# Reshaping a minibinder against PqqD

The target is coenzyme PQQ synthesis protein D (PqqD) from Terriglobus: MLKNMAIEIRGDSVIRRAEGWLSAWVGEELVMMSADTGTCISLSPTGGRTWELLETPRQLDSLVDELVHEYGATDDEVRTDVLTFLERLQKEGGITVGESTAA

The starting design is a 75-residue minibinder: SFFISKKIPPKNKAARERLRKAYKKYLKTGNEKEAEKVLKKFYKLVRELGKEKGYSKDIELSEKEMEEILKKALQ

The two are predicted to dock like this:
Amino acid sequence: MLKNMAIEIRGDSVIRRAEGWLSAWVGEELVMMSADTGTCISLSPTGGRTWELLETPRQLDSLVDELVHEYGATDDEVRTDVLTFLERLQKEGGITVGESTAA
Amino acid sequence: SFFISKKIPPKNKAARERLRKAYKKYLKTGNEKEAEKVLKKFYKLVRELGKEKGYSKDIELSEKEMEEILKKALQ
């Protein structure tokens, strides 16, 4: 249900993997599977790399910066696409979004 | 768009249910043997998916790789 309060994802928002998701590369796609629900999602190479970077929690700005360096796209292009992608993962329960409490 | 995600329709519902049950048992017990069962069931599903996509030989995981996946999944 939409009773899950989606937190707006800001540059300083902390993104982390939700519990219970397992992943493995299948060729050039990363497959993630919820052991809890059985939901299975395949990610493009860039999506899969994004998931790898989330092995540890990261601020959105940090995630975007890494992807910009790695792929050579503009910050705006990466940021827009990553936000759409993270919103999809959040909707499926693959990540959680928190606010930074550090100054 | 560079970042694409697609839901994969479940083909092996029974195997996915066995994974779910193994995971719930692992959550209750916390022991390494139950975690290994979760990973083996996951690996089986991934291997089957790879065969469907033509990547079956590229998906074999060593015991070392399975152990590493376990550590990451259980953080």

The site spans a helical region of the target, including Thr46, Val82 and Phe85, and a sheet bearing Leu22, Val26, Val31 and Met33. The binder's N-terminal loop lies against the helices, and the stretch around its short strand forms backbone hydrogen bonds with target Cys40, Ser42 and Ser44. Its first two helices cover the sheet.

All structures here are computed rather than measured, as is every verdict on whether binding rises, falls or holds. Each mutant is made from the running best and compared with it, and substitutions always refer to the binder.

## 1. Lys6→His + Arg20→Phe

This mutant is predicted to bind far more weakly than the starting design. Originally, binder Lys6 pairs its backbone with target Ser42, and Arg20 in the binder's first helix rests against target Asp36. The mutant cannot be placed reliably on the target, so contacts cannot show which substitution is responsible.

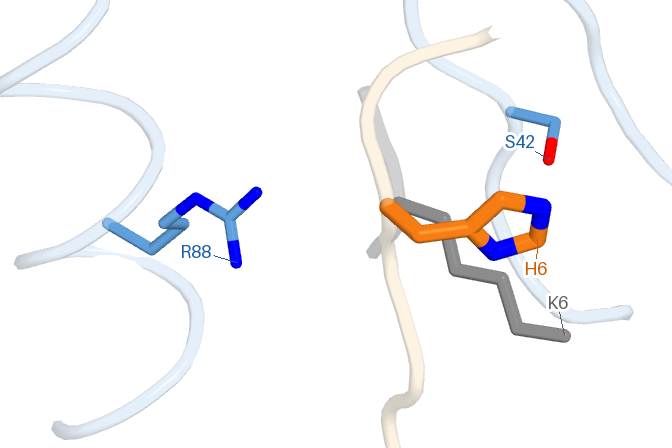
Lys6→His beside target Ser42 and Arg88, with the old side chain gray, the new one orange and target residues blue. The close-ups each come from a single predicted structure, whose polar contacts are dashed; the discussion ignores those that don't recur across predictions.

## 2. Phe42→Leu + Leu49→Val

Computed binding goes down when these two side chains in the binder's second helix shrink. Binder Phe42 covers target Leu22, Ser23, Ala24 and Met33, whereas leucine finds no lasting contact. At binder position 49, leucine sits against target Val31, but valine only grazes Val26 and Val31. Poorer coverage of the sheet is the likely cost, though the two effects cannot be separated.

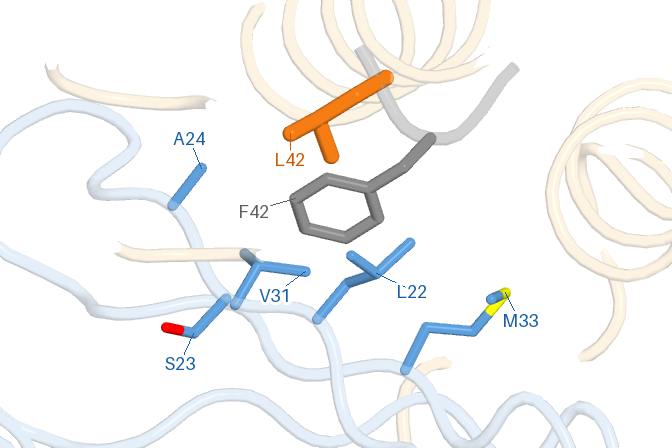
Phe42→Leu with target Leu22, Ser23, Ala24, Val31 and Met33.

## 3. Phe3→Tyr + Lys6→Leu

The pair underperforms in silico. Binder Phe3 nestles among target Thr46, Leu67, Asp81, Val82 and Phe85, while tyrosine lies instead by Ser44 and Thr46, perhaps because its hydroxyl suits that largely nonpolar pocket poorly. Binder Leu6 reaches target Ile41, Phe85 and Leu89, among others, but binder positions 4 and 6 lose their backbone pairing with target Ser44 and Ser42. The whole segment appears to slip.

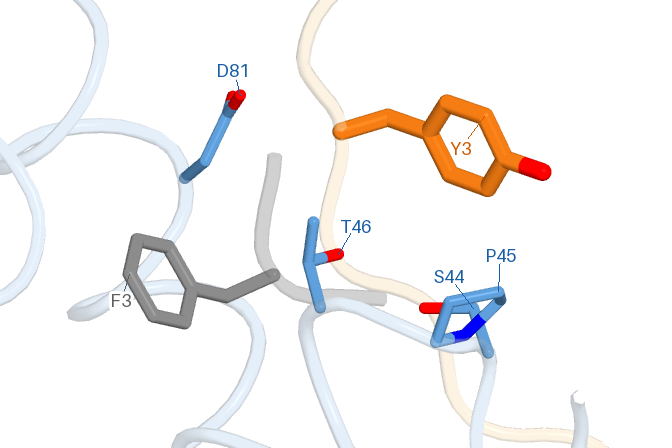
Phe3→Tyr near target Ser44, Pro45, Thr46 and Asp81, with the old binder laid onto the new pose.

## 4. Ser5→Met + Lys7→Leu

Predicted affinity increases, and this mutant becomes the running best. In the binder's strand, Ser5 touches only target Phe85; methionine also reaches Ile41, Leu43, Arg88 and Leu89, and its backbone hydrogen-bonds to Arg88. Binder Leu7 gives up lysine's salt bridge with target Glu92 but lies against that residue and Ile41. A long, flexible side chain filling the nonpolar space between the target's strand and helix is a plausible explanation, although neither substitution is tested alone.

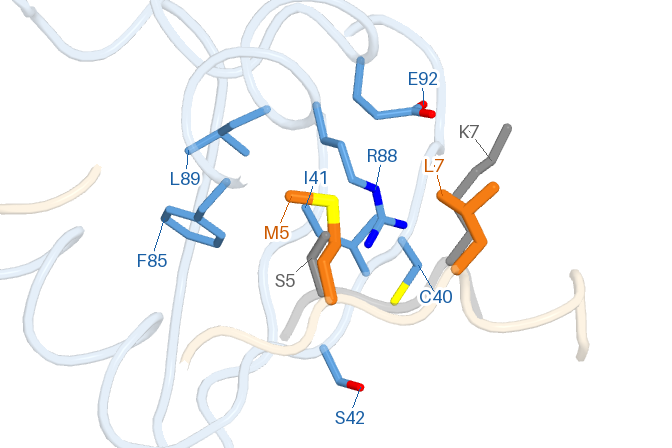
Ser5→Met + Lys7→Leu among target Ile41, Phe85, Arg88, Leu89 and Glu92.

## 5. Ile8→Trp

Tryptophan just beyond the binder's strand is predicted to weaken binding. It keeps the backbone bond to target Cys40 and contact with Ile41, and trades Ser42 for Val31. Meanwhile binder Leu7 loses target Ile41 and Glu92, and binder Leu19 loses target Ala35. The bulky ring may fit only by displacing its neighbors.

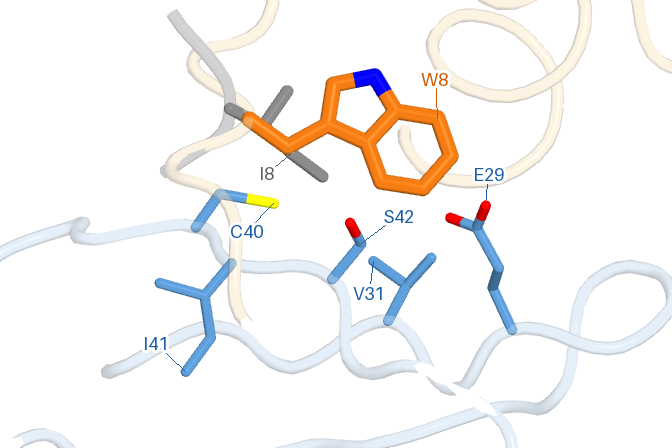
Ile8→Trp with target Glu29, Val31, Cys40, Ile41 and Ser42.

## 6. Leu7→His

Computed binding is essentially unchanged, so leucine stays. Histidine touches the same target residues, Ile41 and Glu92, and adds a hydrogen bond to Glu92, while distant binder Leu74 loses target Leu22. A new hydrogen bond need not bring a net gain, since both partners could otherwise bond to water.

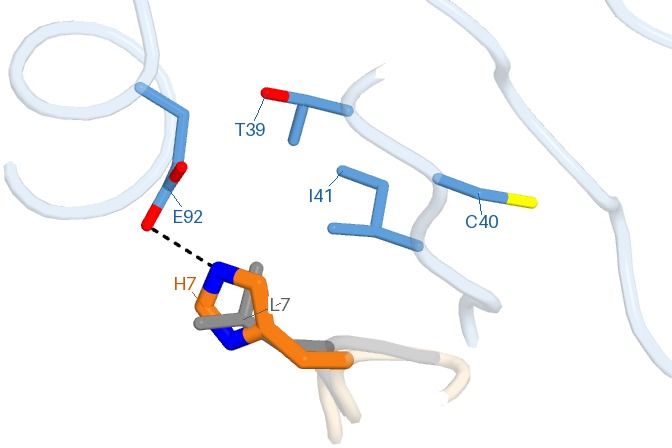
Leu7→His beside target Thr39, Cys40, Ile41 and Glu92.

## 7. Phe42→Leu + Leu49→Gly

Predicted affinity decreases sharply, and no dependable complex emerges. The substitutions remove the ring that spans target Leu22 to Ala24 and Met33, and the entire side chain that meets target Val31. Glycine also tends to destabilize helices, which may help explain a steeper fall than in mutant 2, though the two have different parents.

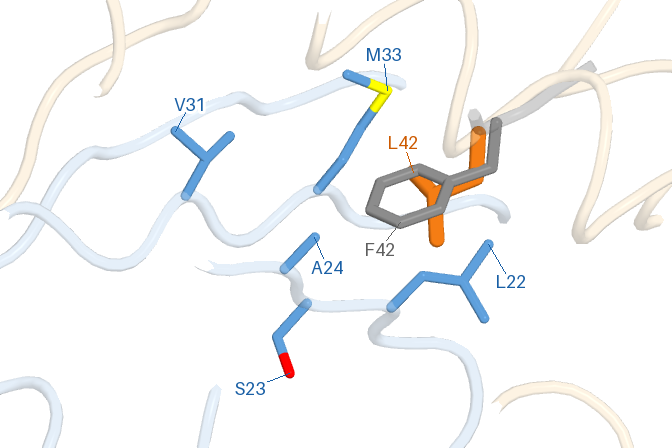
Phe42→Leu near target Leu22, Ala24 and Met33, with the mutant laid onto the earlier design's pose.

## 8. Met5→Arg + Lys6→Tyr

This mutant is predicted to bind more weakly. Arginine leaves methionine's nonpolar site, forms a salt bridge with target Glu29 and takes over the backbone bond to target Ser42, while binder Tyr6 merely brushes target Ile41. Pairing with target Ser44 likewise passes from binder Ile4 to Phe3. The strand has shifted register by one residue, possibly to avoid burying a charge.

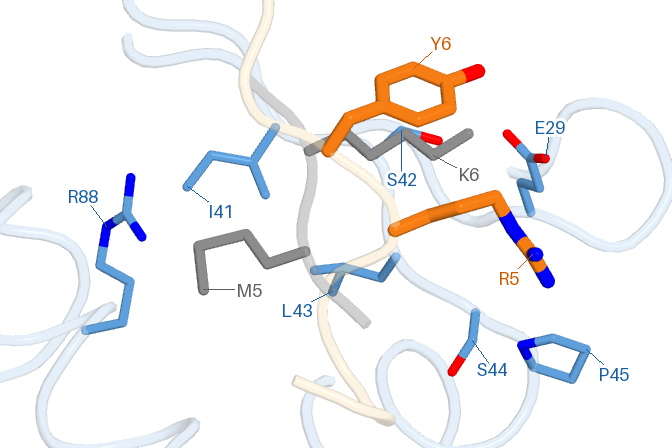
Met5→Arg + Lys6→Tyr with target Glu29, Ile41, Ser42, Ser44 and Arg88.

## 9. Tyr23→Phe

Removing this hydroxyl from the binder's first helix is predicted to strengthen binding, and the substitution is carried forward. Tyrosine hydrogen-bonds to the backbone of target Gly20 and touches Gly20, Ala35 and Asp36. Phenylalanine loses that bond and Asp36 but gains target Trp21 and Leu22, suggesting that a plain ring settles better on this patch.

The effects spread: binder Arg20 gains a hydrogen bond to the backbone of target Ala35, binder Arg16 loses its bond to target Gly38, and binder Leu7 leaves target Ile41 and Glu92.

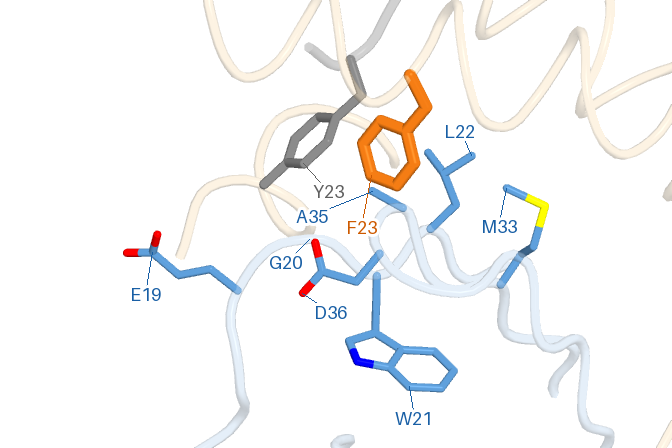
Tyr23→Phe among target Gly20, Trp21, Leu22, Ala35 and Asp36.

## 10. Phe2→Gln + Ala73→Ile

Computed binding goes down steeply. Binder Gln2 keeps the backbone hydrogen bonds to target Ser44 and Thr46 but lacks the ring's contact with Thr46. In the binder's third helix, Ala73 bonds backbone to backbone with target Gly20; isoleucine instead leans on target Leu22, which binder Ile69 no longer reaches. Either end of the binder could account for the loss.

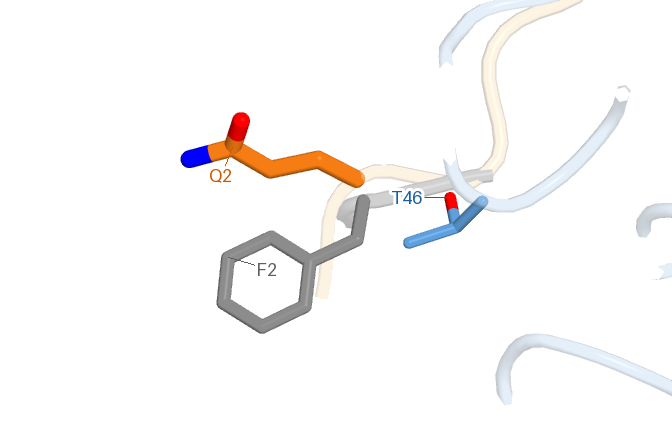
Phe2→Gln next to target Thr46.

## 11. Phe23→Arg + Val38→Ser

The mutant underperforms by a wide margin in silico, and its position on the target is uncertain. In the running best, binder Phe23 and Val38 both touch target Leu22, from the first and second helices. Charged and polar replacements probably suit this nonpolar cluster poorly, but there are no reliable new contacts to confirm it.

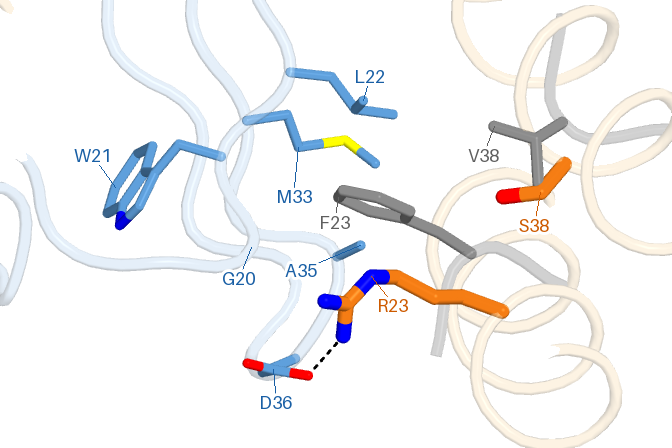
Phe23→Arg + Val38→Ser with target Gly20, Trp21, Leu22 and Ala35.

## 12. Gly50→Ala

Predicted affinity holds level, and the running best keeps glycine. Either residue at this spot in the binder's second helix only skims target Val26, so the added methyl seems to have little to bury. Binder Arg16 regains its hydrogen bond to target Gly38 without evident benefit.

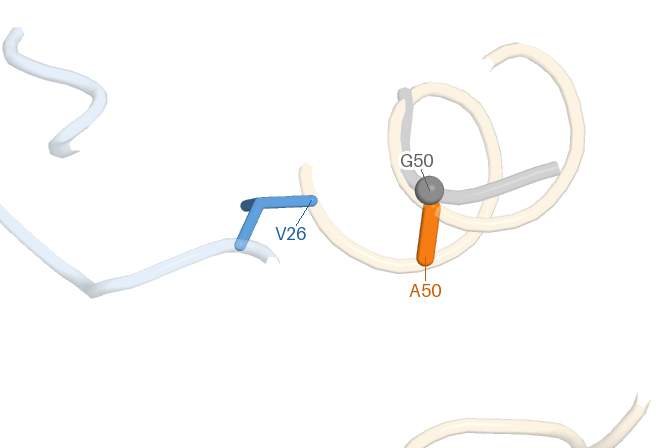
Gly50→Ala near target Val26.

## 13. Lys6→Ala

Trimming this strand residue leaves computed binding about the same, and lysine is retained. Alanine makes the same backbone bond to target Ser42. The lysine side chain therefore looks dispensable, and its loss alone is unlikely to explain mutants 1, 3 and 8.

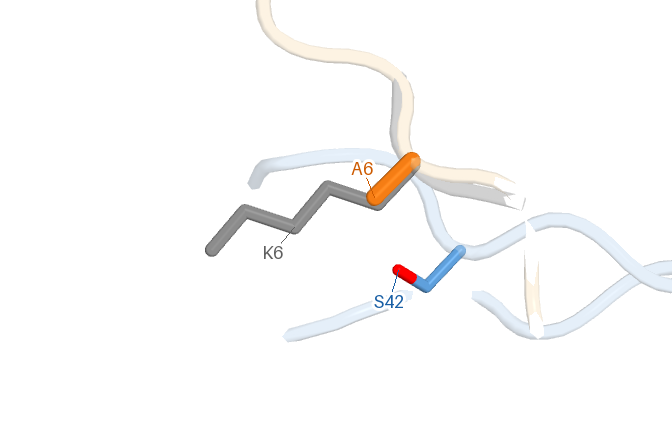
Lys6→Ala beside target Ser42.

## 14. Phe3→Leu + Ile8→Val

This pair roughly matches the running best in silico and is not adopted. Binder Leu3 holds target Thr46, Val82 and Phe85 while losing Leu67 and Asp81, and binder Phe2 picks up target Val78. Binder Val8 loses target Val31 but keeps Cys40, Ile41 and Ser42, including the backbone bond. Somewhat smaller nonpolar residues seem adequate here.

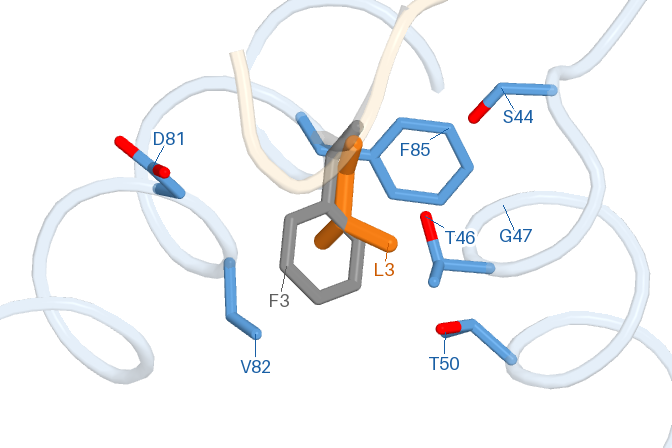
Phe3→Leu among target Thr46, Asp81, Val82 and Phe85.

## 15. Ile4→Thr + Ile59→Asn

No clear change in binding is predicted for these loop substitutions, and neither is kept. Binder Thr4 preserves the hydrogen bonds to target Ser44, which use the binder's backbone. Binder Ile59 rests on target Val26, whereas asparagine only grazes Gly27. Elsewhere, a salt bridge from binder Lys72 to target Glu55 appears as the bond from binder Ala73 to target Gly20 disappears, so gains and losses may cancel.

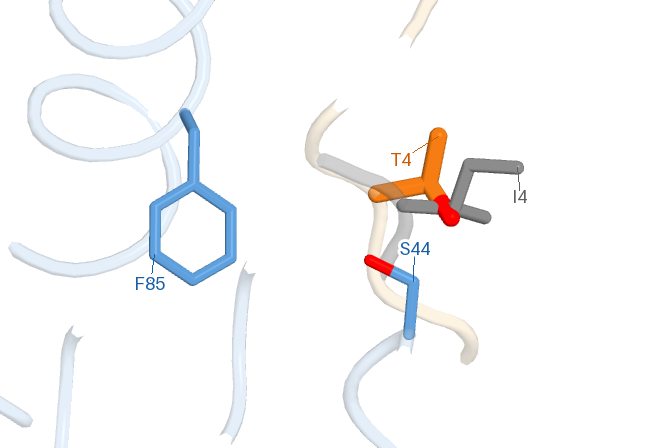
Ile4→Thr with target Ser44 and Phe85.

## 16. Arg16→Gly + Gln75→Lys

Predicted affinity decreases. Binder Arg16 lies against target Cys40, while glycine makes no persistent contact and may loosen the first helix, where binder Arg20 also loses target Ala35. At the binder's C-terminus, a hydrogen bond to target Arg17 gives way to a salt bridge with target Glu55. The cost cannot be assigned to either substitution alone.

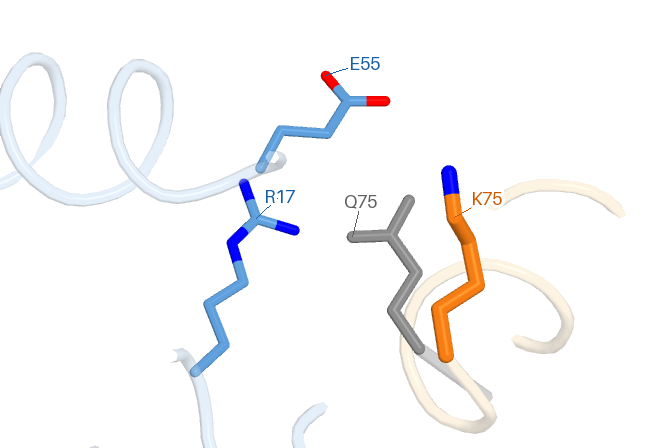
Gln75→Lys with target Arg17 and Glu55.

## 17. Lys6→Pro

Proline is predicted to weaken binding severely, leaving no trustworthy model of the complex. Since alanine is tolerated here, the backbone is the likely cause. Proline lacks an amide hydrogen and restricts the chain's shape, both of which could disrupt pairing with target Ser42.

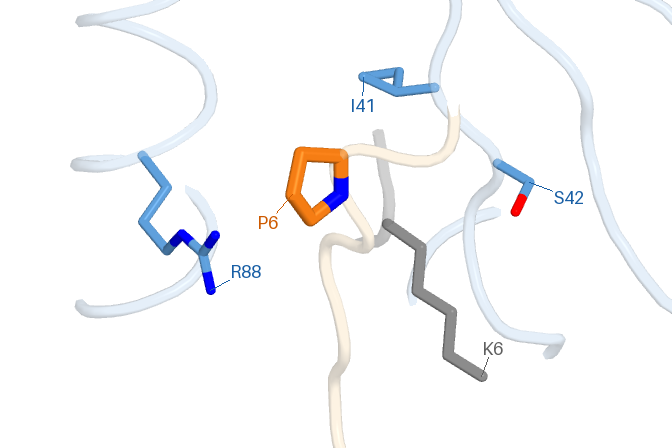
Lys6→Pro near target Ile41, Ser42 and Arg88.

## 18. Lys53→Met + Gln75→Asn

This mutant is predicted to bind more tightly and becomes the running best. In the binder's second helix, Lys53 forms a salt bridge with target Glu29; methionine instead settles on target Val26, and binder Leu61 gains target Ala24. Binder Asn75 loses glutamine's hydrogen bond to target Arg17 and has only glancing contacts. Better nonpolar coverage of the sheet may explain the gain, but neither substitution is isolated.

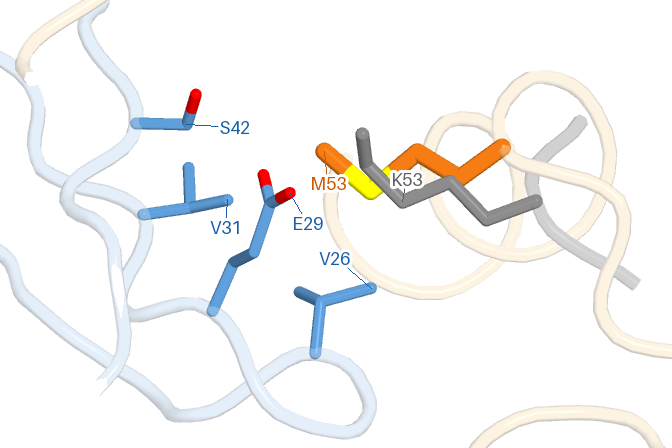
Lys53→Met with target Val26, Glu29, Val31 and Ser42.

## The final design and what PqqD wants

Mutant 18 is the overall best, carrying Ser5→Met + Lys7→Leu + Tyr23→Phe + Lys53→Met + Gln75→Asn. Its interface is modelled with confidence, and it is predicted to bind far more tightly than the start.

Its sequence is: SFFIMKLIPPKNKAARERLRKAFKKYLKTGNEKEAEKVLKKFYKLVRELGKEMGYSKDIELSEKEMEEILKKALN

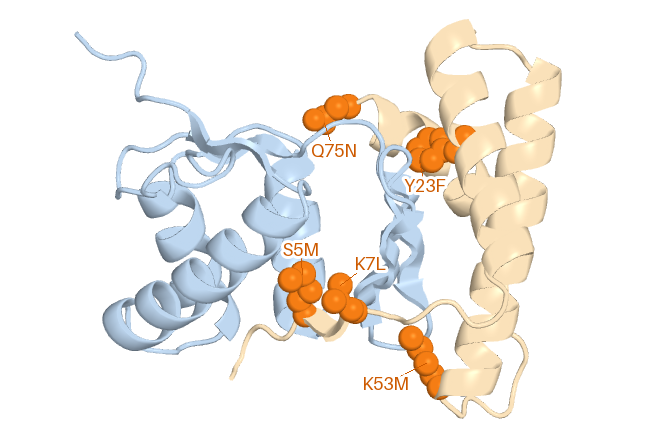
The final complex, with the target pale blue, the binder pale orange and side chains that differ from the start as orange spheres.

The predictions favor a binder whose positions 4, 6 and 8 pair in register with the backbone of target Ser44, Ser42 and Cys40. Side chains there have some freedom, with threonine, alanine and valine tolerated respectively. Nonpolar anchors appear to hold this segment: phenylalanine or leucine at binder position 3, against target Val82 and Phe85, and methionine at position 5, against target Ile41, Leu43 and Leu89.

Across the sheet, the predictions favor broad hydrophobic coverage, with binder Phe23, Val38 and Phe42 around target Leu22, binder Leu49 on target Val31, and binder Met53 on target Val26. Of these, only Phe23 is supported by a single substitution.

They disfavor proline at binder position 6 and tryptophan at position 8. Paired substitutions also caution against shrinking positions 42 and 49, putting polar or charged groups at 2, 3, 5, 23 or 38, and introducing glycine into the helices. A new hydrogen bond or salt bridge is, by itself, a poor guide to higher predicted affinity for this target.